# Redesigning a minibinder for a Panacea domain protein

The starting design is a 91-residue helical minibinder that lies across the surface of its target, an antitoxin SocA-like Panacea domain-containing protein from Halobacillus.

Target sequence, possibly one domain of that protein: MLKRDVLNKILLLHIMETSSKKNIKGSTRLQKMVFASESQARKKGTNAFNYDFIRWYYGPYSEELSSDIEVLISKGLIKRDNQNNYTLTPSGKGTLEKAKKILPKVADLDVLQNIVDDYSEKKLKVLLKEVYNDYNVTSYNMGEVIEPLKYSEASESPNV

Starting binder: DLLDDDELSEDESEYDKEFKEFIKEFAKFISKDEDEVIEKDRKIRKKYFAKFRKFAKKKGLSPDEWMWYVAEYLDDDIDPEDEWDADEDEQ

Computed backbone of the complex, before any changes:
């Protein structure tokens, strides 16, 4: 229904508004929040973010997510301060408000909130170690797509 | 769940109309000049990854080793992915 690229951007606005201090501290934290939200929603069979993540230098990483953040900044919907904290602008809040009624119908906002609450203030060292452990990042080669299919491996039949 | 089709249909119709208008306007707003922003971001990322690859080779670090190497440099105020956020292009 809603195109995934549009929903992804609206959900980025949502997590910035719902983080505990209404900011997200740095790009690594942002990438891991989105990755974990997407992974946990897929594990539940519900919808959230829909990016492709690869194993990269600091764990799961999506190039499209990086670009979406820059697009949202360029459109004045979010801002990044000189310490790389991401926050919603007044325009971003106005945009999110227009999507407010629809979001619960198209995304699992409870999964998003659980991850945001868990990751918002965690020390980055701890966050990275937990992500590597919880999602078996080292089982992938560098540049390999980290597939949500690890959480839906039942679809792999032995003798298809 | 079909007891009051007219009433449910009317509510959903108005909701669908507002939603479709919002999505159309938002997608149009976002798509203007989007390709230029994406291309700039990709160029910055490509340069950074080339630098990092050379650094890792110079240090003799495997992928698993450099994650731990990077973790030793992290503190609460510094995010390693934001080190590229030296958006300080030569202006």
């Amino acid at each position: 229904m809603l195109k995934r690229d549009v929903l992804n951007k609206i959900l980025l606005l949502h997590i910035m508004e719902t983080s505990s201090k209404k900011n997200i501290k740095g790009s690594t934290r942002l990438q891991k929040m989105v990755f974990a939200s997407e992974s946990q929603a897929r594990k539940k069979g519900t919808n959230a973010f829909n990016y492709d993540f690869i194993r990269w230098y600091y764990g799961p990483y999506s190039e499209e997510l990086s670009s979406d953040i820059e697009v949202l900044i360029s459109k004045g919907l979010i801002k990044r301060d000189n310490q790389n904290n991401y926050t919603l602008t007044p325009s971003g809040k106005g945009t999110l408000e227009k999507a407010k009624k629809i979001l619960p119908k198209v995304a699992d906002l409870d999964v998003l909130q659980n991850i945001v609450d868990d990751y918002s203030e965690k020390k980055l060292k701890v966050l990275l170690k937990e992500v590597y452990n919880d999602y078996n990042v080292t089982s992938y080669n560098m540049g390999e797509v980290i597939e949500p299919l690890k959480y839906s491996e039942a679809s792999e039949s032995p003798n298809v | 769940d079909l007891l009051d089709d007219d009433e449910l249909s009317e509510d959903e119709s108005e909701y669908d109309k507002e939603f479709k208008e919002f999505i159309k306007e938002f997608a149009k707003f976002i798509s203007k000049d989007e390709d230029e922003v994406i291309e700039k971001d990709r160029k910055i990322r490509k340069k950074y990854f080339a630098k990092f690859r050379k650094f890792a080779k110079k240090k003799g670090l495997s992928p698993d080793e450099w994650m731990w190497y990077v973790a030793e440099y992290l503190d609460d105020d510094i995010d390693p992915e934001d080190e590229w956020d030296a958006d300080e292009d030569e202006q």

The binder's second helix sets Phe19, Phe22 and Phe26 against a largely hydrophobic patch that includes target Val6, Ile10 and Ile102. Its third helix runs past target Val71 and Ser67 to an aromatic loop bearing target Trp56, Tyr57, Tyr58 and Tyr61. The fourth helix also meets that loop, and an acidic tail reaches target Ser27 and Thr28. All complexes here are modeled, so structures and outcomes alike are predictions rather than measurements.

## 1. What does Arg53→Trp do in the third helix?

This change is computed to be unfavorable, so the starting sequence remains the working design. Arginine only grazes target Tyr57, whereas tryptophan rests against it. Binder Trp66 loses its own contact with that tyrosine, suggesting that the two large rings compete.

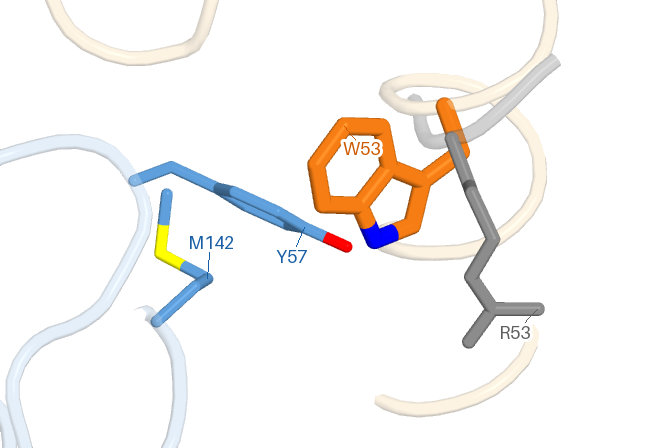
Arg53→Trp, with the old side chain gray, the new one orange, and target Tyr57 and Met142 blue. Throughout, dashed lines are the polar contacts of just the one model drawn; the description keeps to bonds found in a majority of the models.

## 2. How does Val70→Ala/Leu74→Ala fare?

The pair is computed to be favorable and joins the working design. Ala70, in the fourth helix, still touches target Tyr58, and Ala74, just beyond, still touches target Leu124. Binder Ala71 now reaches target Leu128, while binder Glu72 forms a salt bridge with target Lys129. Smaller side chains may let the helix settle closer, though neither change is tested alone.

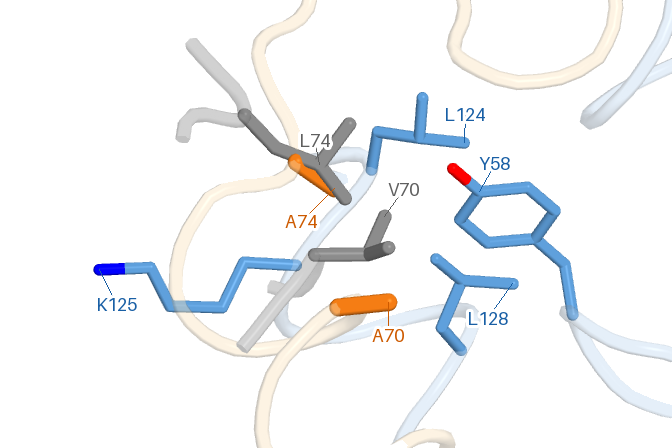
Val70→Ala/Leu74→Ala beside target Tyr58, Leu124 and Leu128.

## 3. Does Asp5→Gln matter in the first helix?

It is computed to be neutral and is dropped. Neither side chain makes lasting contact with the target.

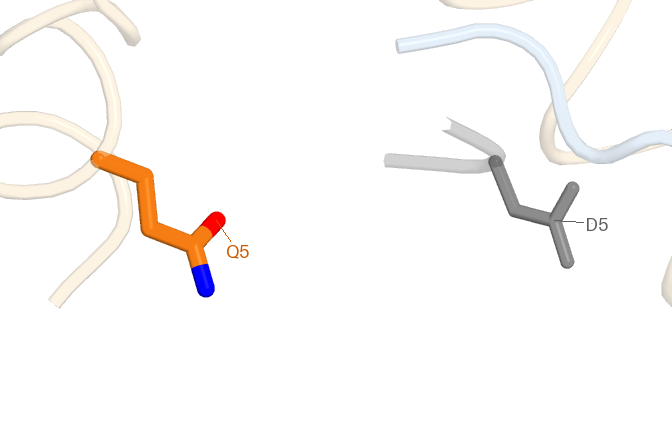
Asp5→Gln, with the old binder overlaid on the new pose and no target residue nearby.

## 4. What comes of Asp5→Glu/Ile30→Leu/Asp64→Asn?

The computed outcome is about the same, so none is kept. Position 5 stays out of contact. In the second helix, Leu30 retains target Lys9 but lets go of target Val71 and Lys75. In the fourth, uncharged Asn64 meets target Arg55 with a hydrogen bond instead of a salt bridge. Gains elsewhere, such as binder Phe22 against target Ile10, may compensate.

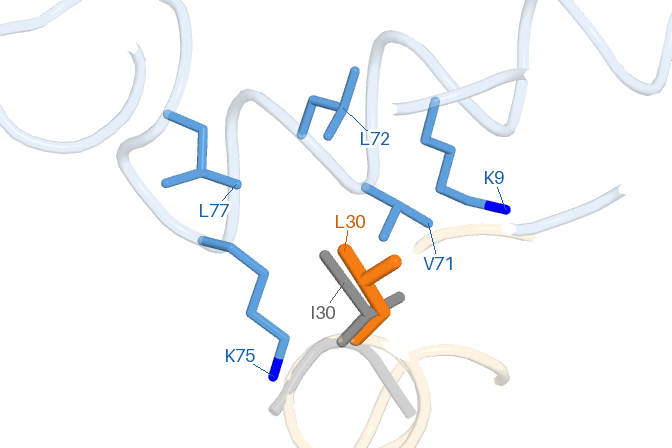
Ile30→Leu near target Lys9, Val71 and Lys75.

## 5. How does the second helix respond to Phe19→Gln?

Glutamine is computed to be favorable and is carried forward. It gives up the ring's contact with target Ala99, stays against target Ile102 and adds a hydrogen bond to target Lys105. Binder Glu14 and Tyr15 also engage that lysine. A polar amide may suit this border between hydrophobic and charged surface.

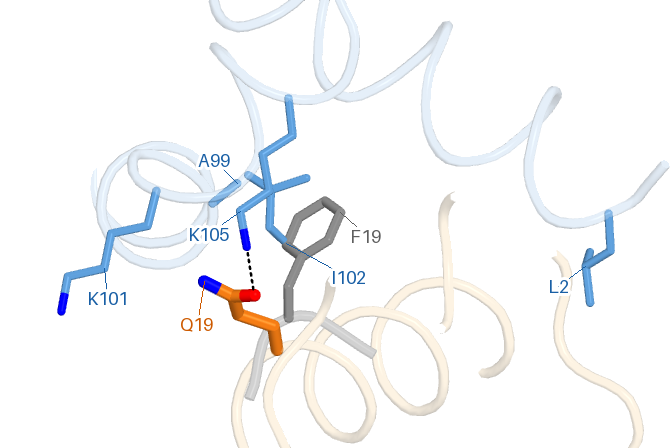
Phe19→Gln with target Ala99, Ile102 and Lys105.

## 6. What happens in the tail with Asp82→Glu?

The prediction hardly moves, and aspartate stays. Both acids hydrogen-bond to target Ser27 and Tyr86. The longer glutamate also leans on Tyr86, apparently adding little.

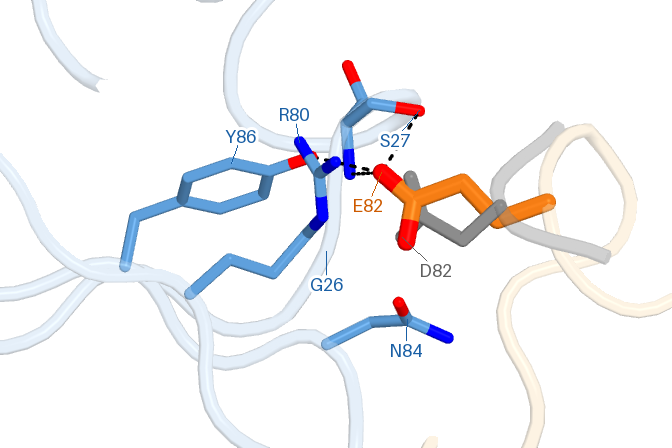
Asp82→Glu beside target Ser27, Asn84 and Tyr86.

## 7. Does Asp75→Ser alter the outcome?

This loop change is computed to be neutral and is set aside. Aspartate has no stable partner on the target, and serine merely brushes target Leu124.

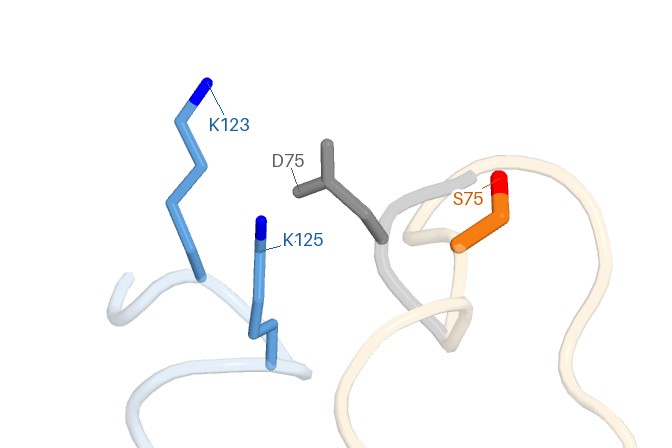
Asp75→Ser near target Lys123 and Lys125.

## 8. What about Arg53→His?

Histidine is computed to do about as well, so arginine remains. In the working design, Arg53 now lies against target Tyr57 and hydrogen-bonds to it, and the polar histidine ring reproduces both interactions.

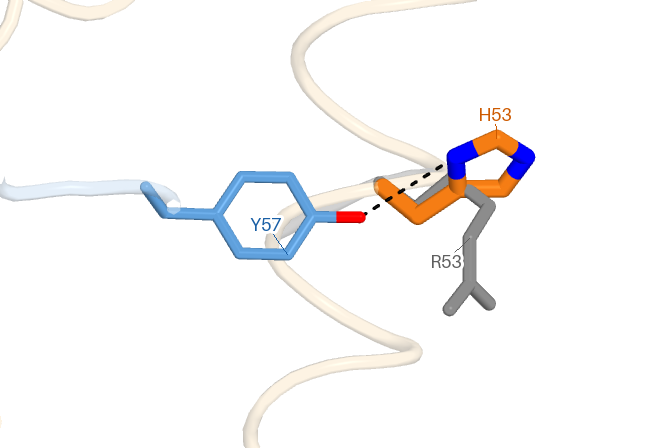
Arg53→His next to target Tyr57.

## 9. Where does Gln19→Val lead?

The variant is predicted to be level with the working design and is not adopted. Valine touches target Ile102 but cannot make glutamine's hydrogen bond to target Lys105. That bond therefore seems dispensable, and the earlier gain may owe more to removing the bulky phenylalanine.

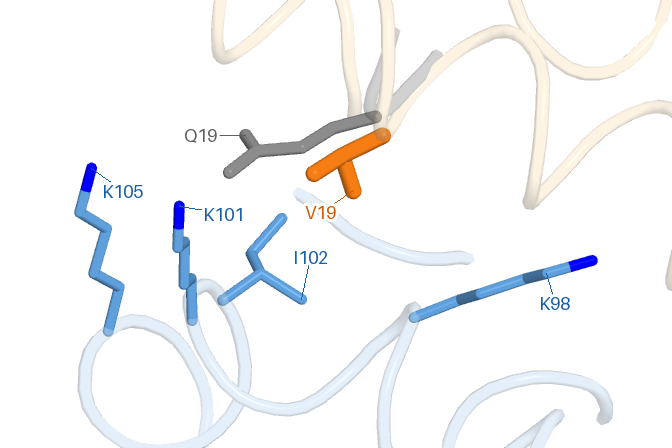
Gln19→Val with target Lys101, Ile102 and Lys105.

## 10. What is the effect of Phe49→Tyr/Asp79→Asn?

Together they are computed to be neutral, and both are left behind. Tyr49, in the third helix, covers target Trp56, Tyr57 and Tyr61 as phenylalanine does. In the tail, Asn79 keeps a hydrogen bond to target Thr28 but loses aspartate's hold on the backbone of target Ser27 and Thr28. New contacts from binder Met67 and Asp75 may offset this.

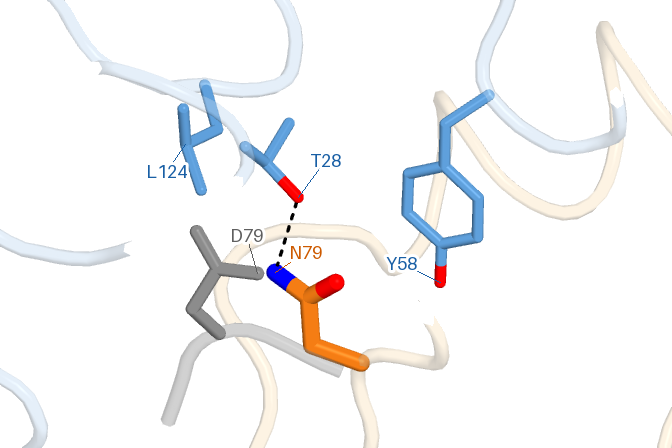
Asp79→Asn near target Thr28, Tyr58 and Leu124, with the old binder overlaid on the new pose.

## 11. How does Tyr15→Leu/Asp79→Pro compare?

Little difference is computed, so the working design stands. Leu15, in the loop before the second helix, preserves contact with target Ile102 and Lys105. Proline, whose side chain cannot hydrogen-bond, leaves target Ser27 and Thr28 and only skims target Tyr58. Binder Asp79 thus appears less important than its contacts suggest.

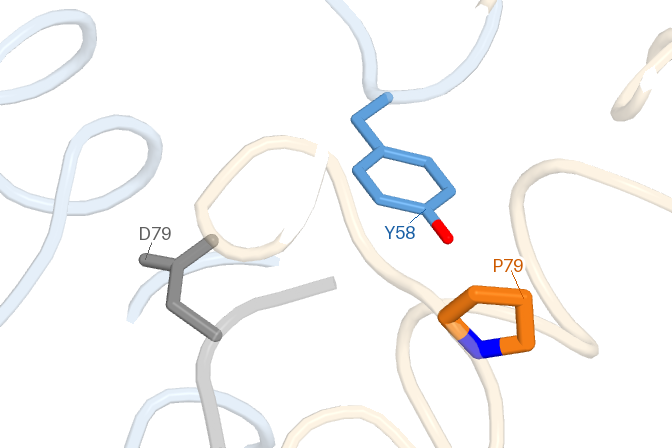
Asp79→Pro beside target Tyr58, with the old binder overlaid on the new pose.

## 12. What does Lys28→Tyr do in the second helix?

It leaves the prediction essentially unchanged and is not kept. Neither residue settles against the target, so the ring presumably has nothing to bury itself against there.

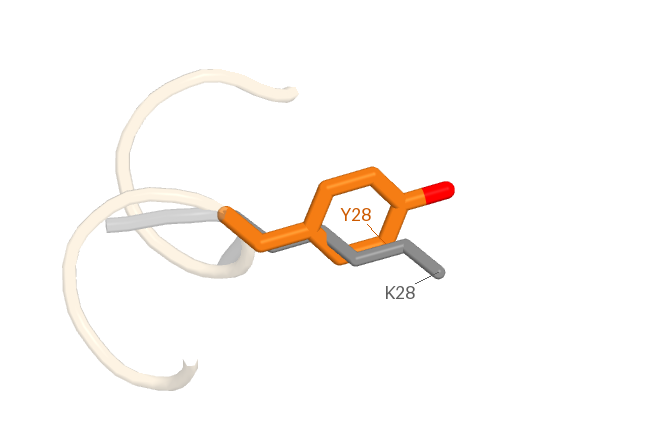
Lys28→Tyr, with no target residue close enough to show.

## 13. What follows from Glu12→Ser/Val37→Ile/Asp41→Ala?

The combination is computed to be neutral and is discarded. Position 12, in the first helix, stays off the interface. In the third, Ile37 adds target Ser74 to valine's contacts with target Glu70 and Val71. Ala41 forfeits hydrogen bonds to target Ser66 and Ser67 but removes a negative charge beside target Glu70, effects that may cancel.

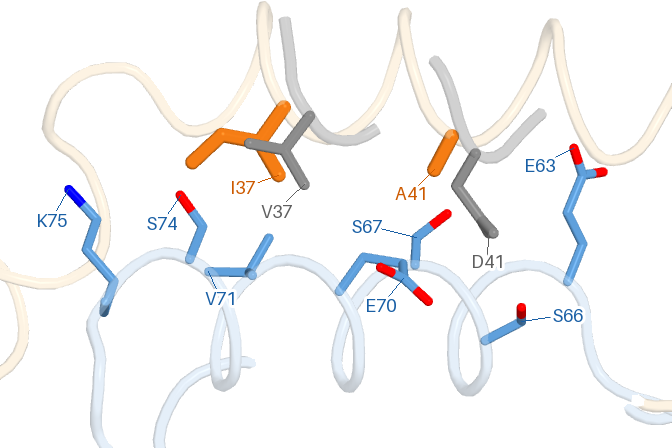
Val37→Ile/Asp41→Ala along target Ser66, Ser67, Glu70 and Ser74.

## 14. And Val37→Ile alone?

The computed result is again a tie, and valine stays. The extra methyl group still reaches target Ser74, without evident benefit.

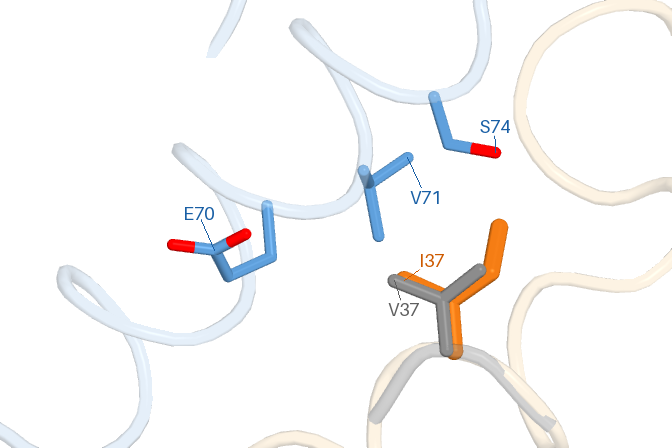
Val37→Ile with target Glu70, Val71 and Ser74.

## 15. How does Phe49→His/Phe52→Ala/Trp66→Phe turn out?

This trio is computed to be favorable and enters the working design. In the third helix, His49 keeps phenylalanine's aromatic partners and adds a hydrogen bond to target Trp56, while Ala52 retains target Tyr57 but releases Tyr58. In the fourth, Phe66 loses tryptophan's hydrogen bond to the target Tyr57 backbone but now touches both tyrosines. Less bulk may fit this loop better, although no single change can be credited.

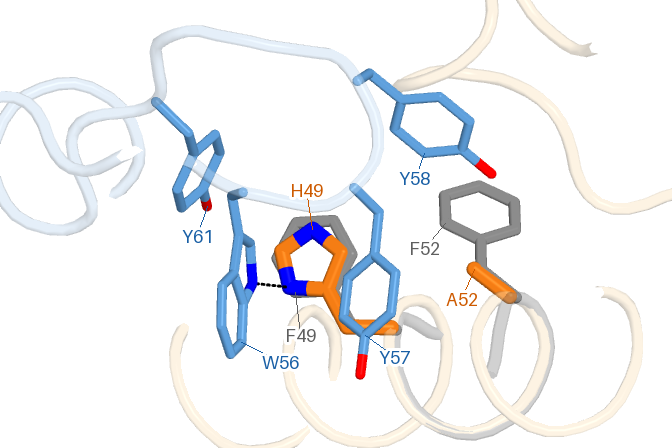
Phe49→His/Phe52→Ala around target Trp56, Tyr57, Tyr58 and Tyr61.

## 16. Does Trp84→Ile make a difference?

It is computed to make almost none, so tryptophan remains. This tail position has no persistent target contact with either residue.

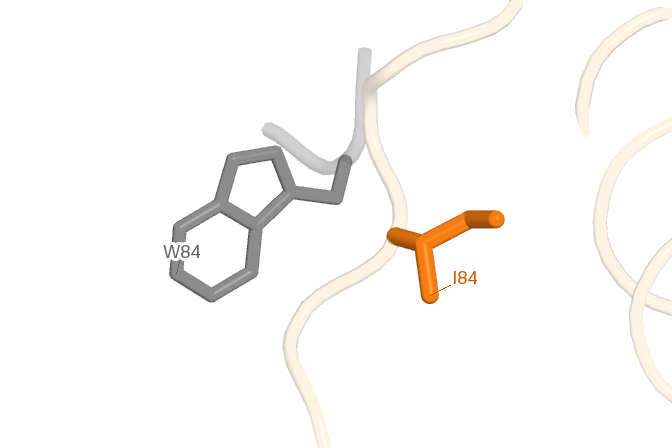
Trp84→Ile, with the old binder overlaid on the new pose and no target residue in range.

## 17. What does Lys32→Leu/Ile38→Met bring?

The variant is computed to be strongly unfavorable and is rejected. In the loop after the second helix, Leu32 rests on target Lys75, but the backbone hydrogen bond to that lysine disappears. Met38, in the third helix, touches target Ser67 as isoleucine does. Farther away, binder Pro63 loses its backbone hydrogen bond to target Arg55. The binder may have shifted, but the contacts do not fully explain so large a drop.

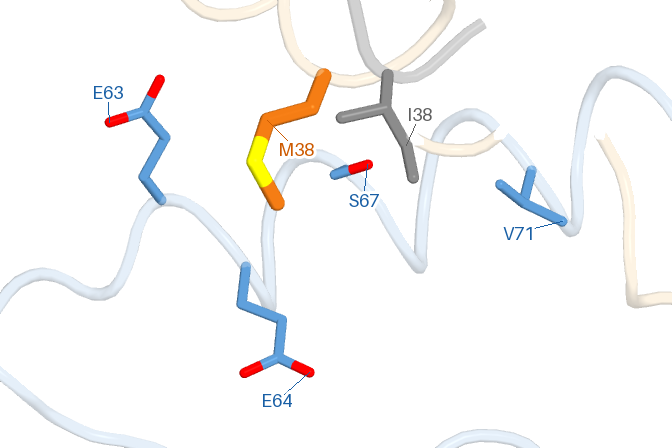
Ile38→Met near target Glu63, Ser67 and Val71.

## 18. How does Tyr15→Leu/Ile30→Gly perform?

These changes are computed to be highly unfavorable, and neither is kept. Leu15 loses tyrosine's contacts with target Ile102 and Lys105. Gly30 gives up target Lys9 and Val71 and only grazes target Ser74 and Lys75. Because Leu15 is tolerated in variant 11, glycine is the likelier cause: it removes a hydrophobic side chain and tends to destabilize helices.

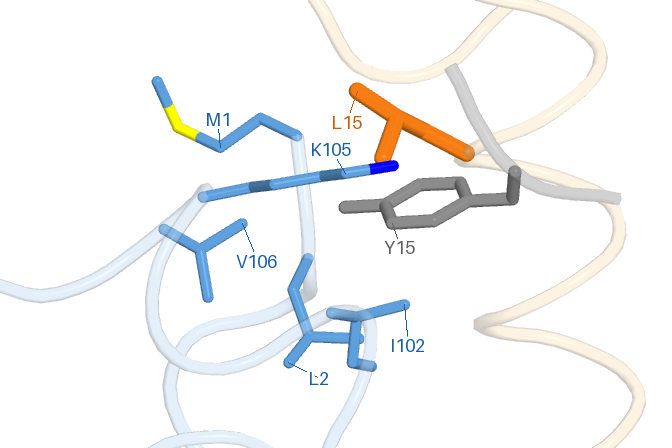
Tyr15→Leu with target Leu2, Ile102 and Lys105.

## What this target wants from a binder

The best design is variant 15, computed to be far more favorable than the start, with a confidently predicted interface. It carries Phe19→Gln/Phe49→His/Phe52→Ala/Trp66→Phe/Val70→Ala/Leu74→Ala.

Final binder: DLLDDDELSEDESEYDKEQKEFIKEFAKFISKDEDEVIEKDRKIRKKYHAKARKFAKKKGLSPDEFMWYAAEYADDDIDPEDEWDADEDEQ

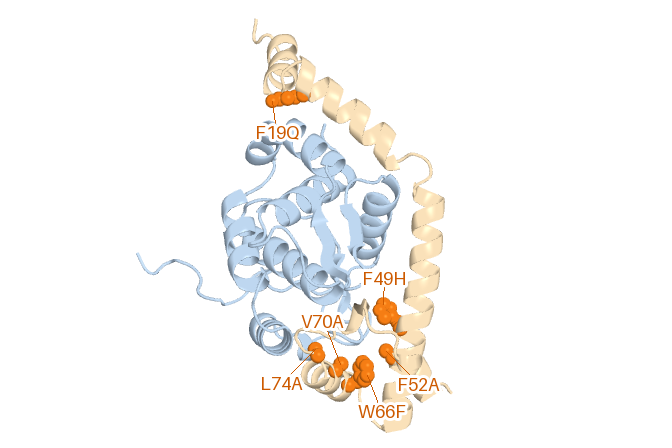
The final complex, with the target pale blue, the binder pale orange and the changed side chains as orange spheres.

The predictions favor a hydrophobic second helix, with binder Phe22 and Phe26 on the patch around target Ile10 and an aliphatic residue at position 30. Those two phenylalanines are never varied, so their role is inferred from contacts. The same holds for binder Met67 and Trp68 against target Tyr132, and for binder Glu72 beside target Lys125 and Lys129.

Elsewhere, the predictions favor less bulk on the binder: glutamine or valine at 19, paired alanines at 70 and 74, and His49, Ala52 and Phe66 together around the target's aromatic loop. The tail hydrogen-bonds to target Ser27 and Thr28 but tolerates substitution, and changes away from the interface offer little.

The changes to avoid are tryptophan at binder position 53, the Leu32/Met38 pair, and glycine at 30, at least alongside Leu15.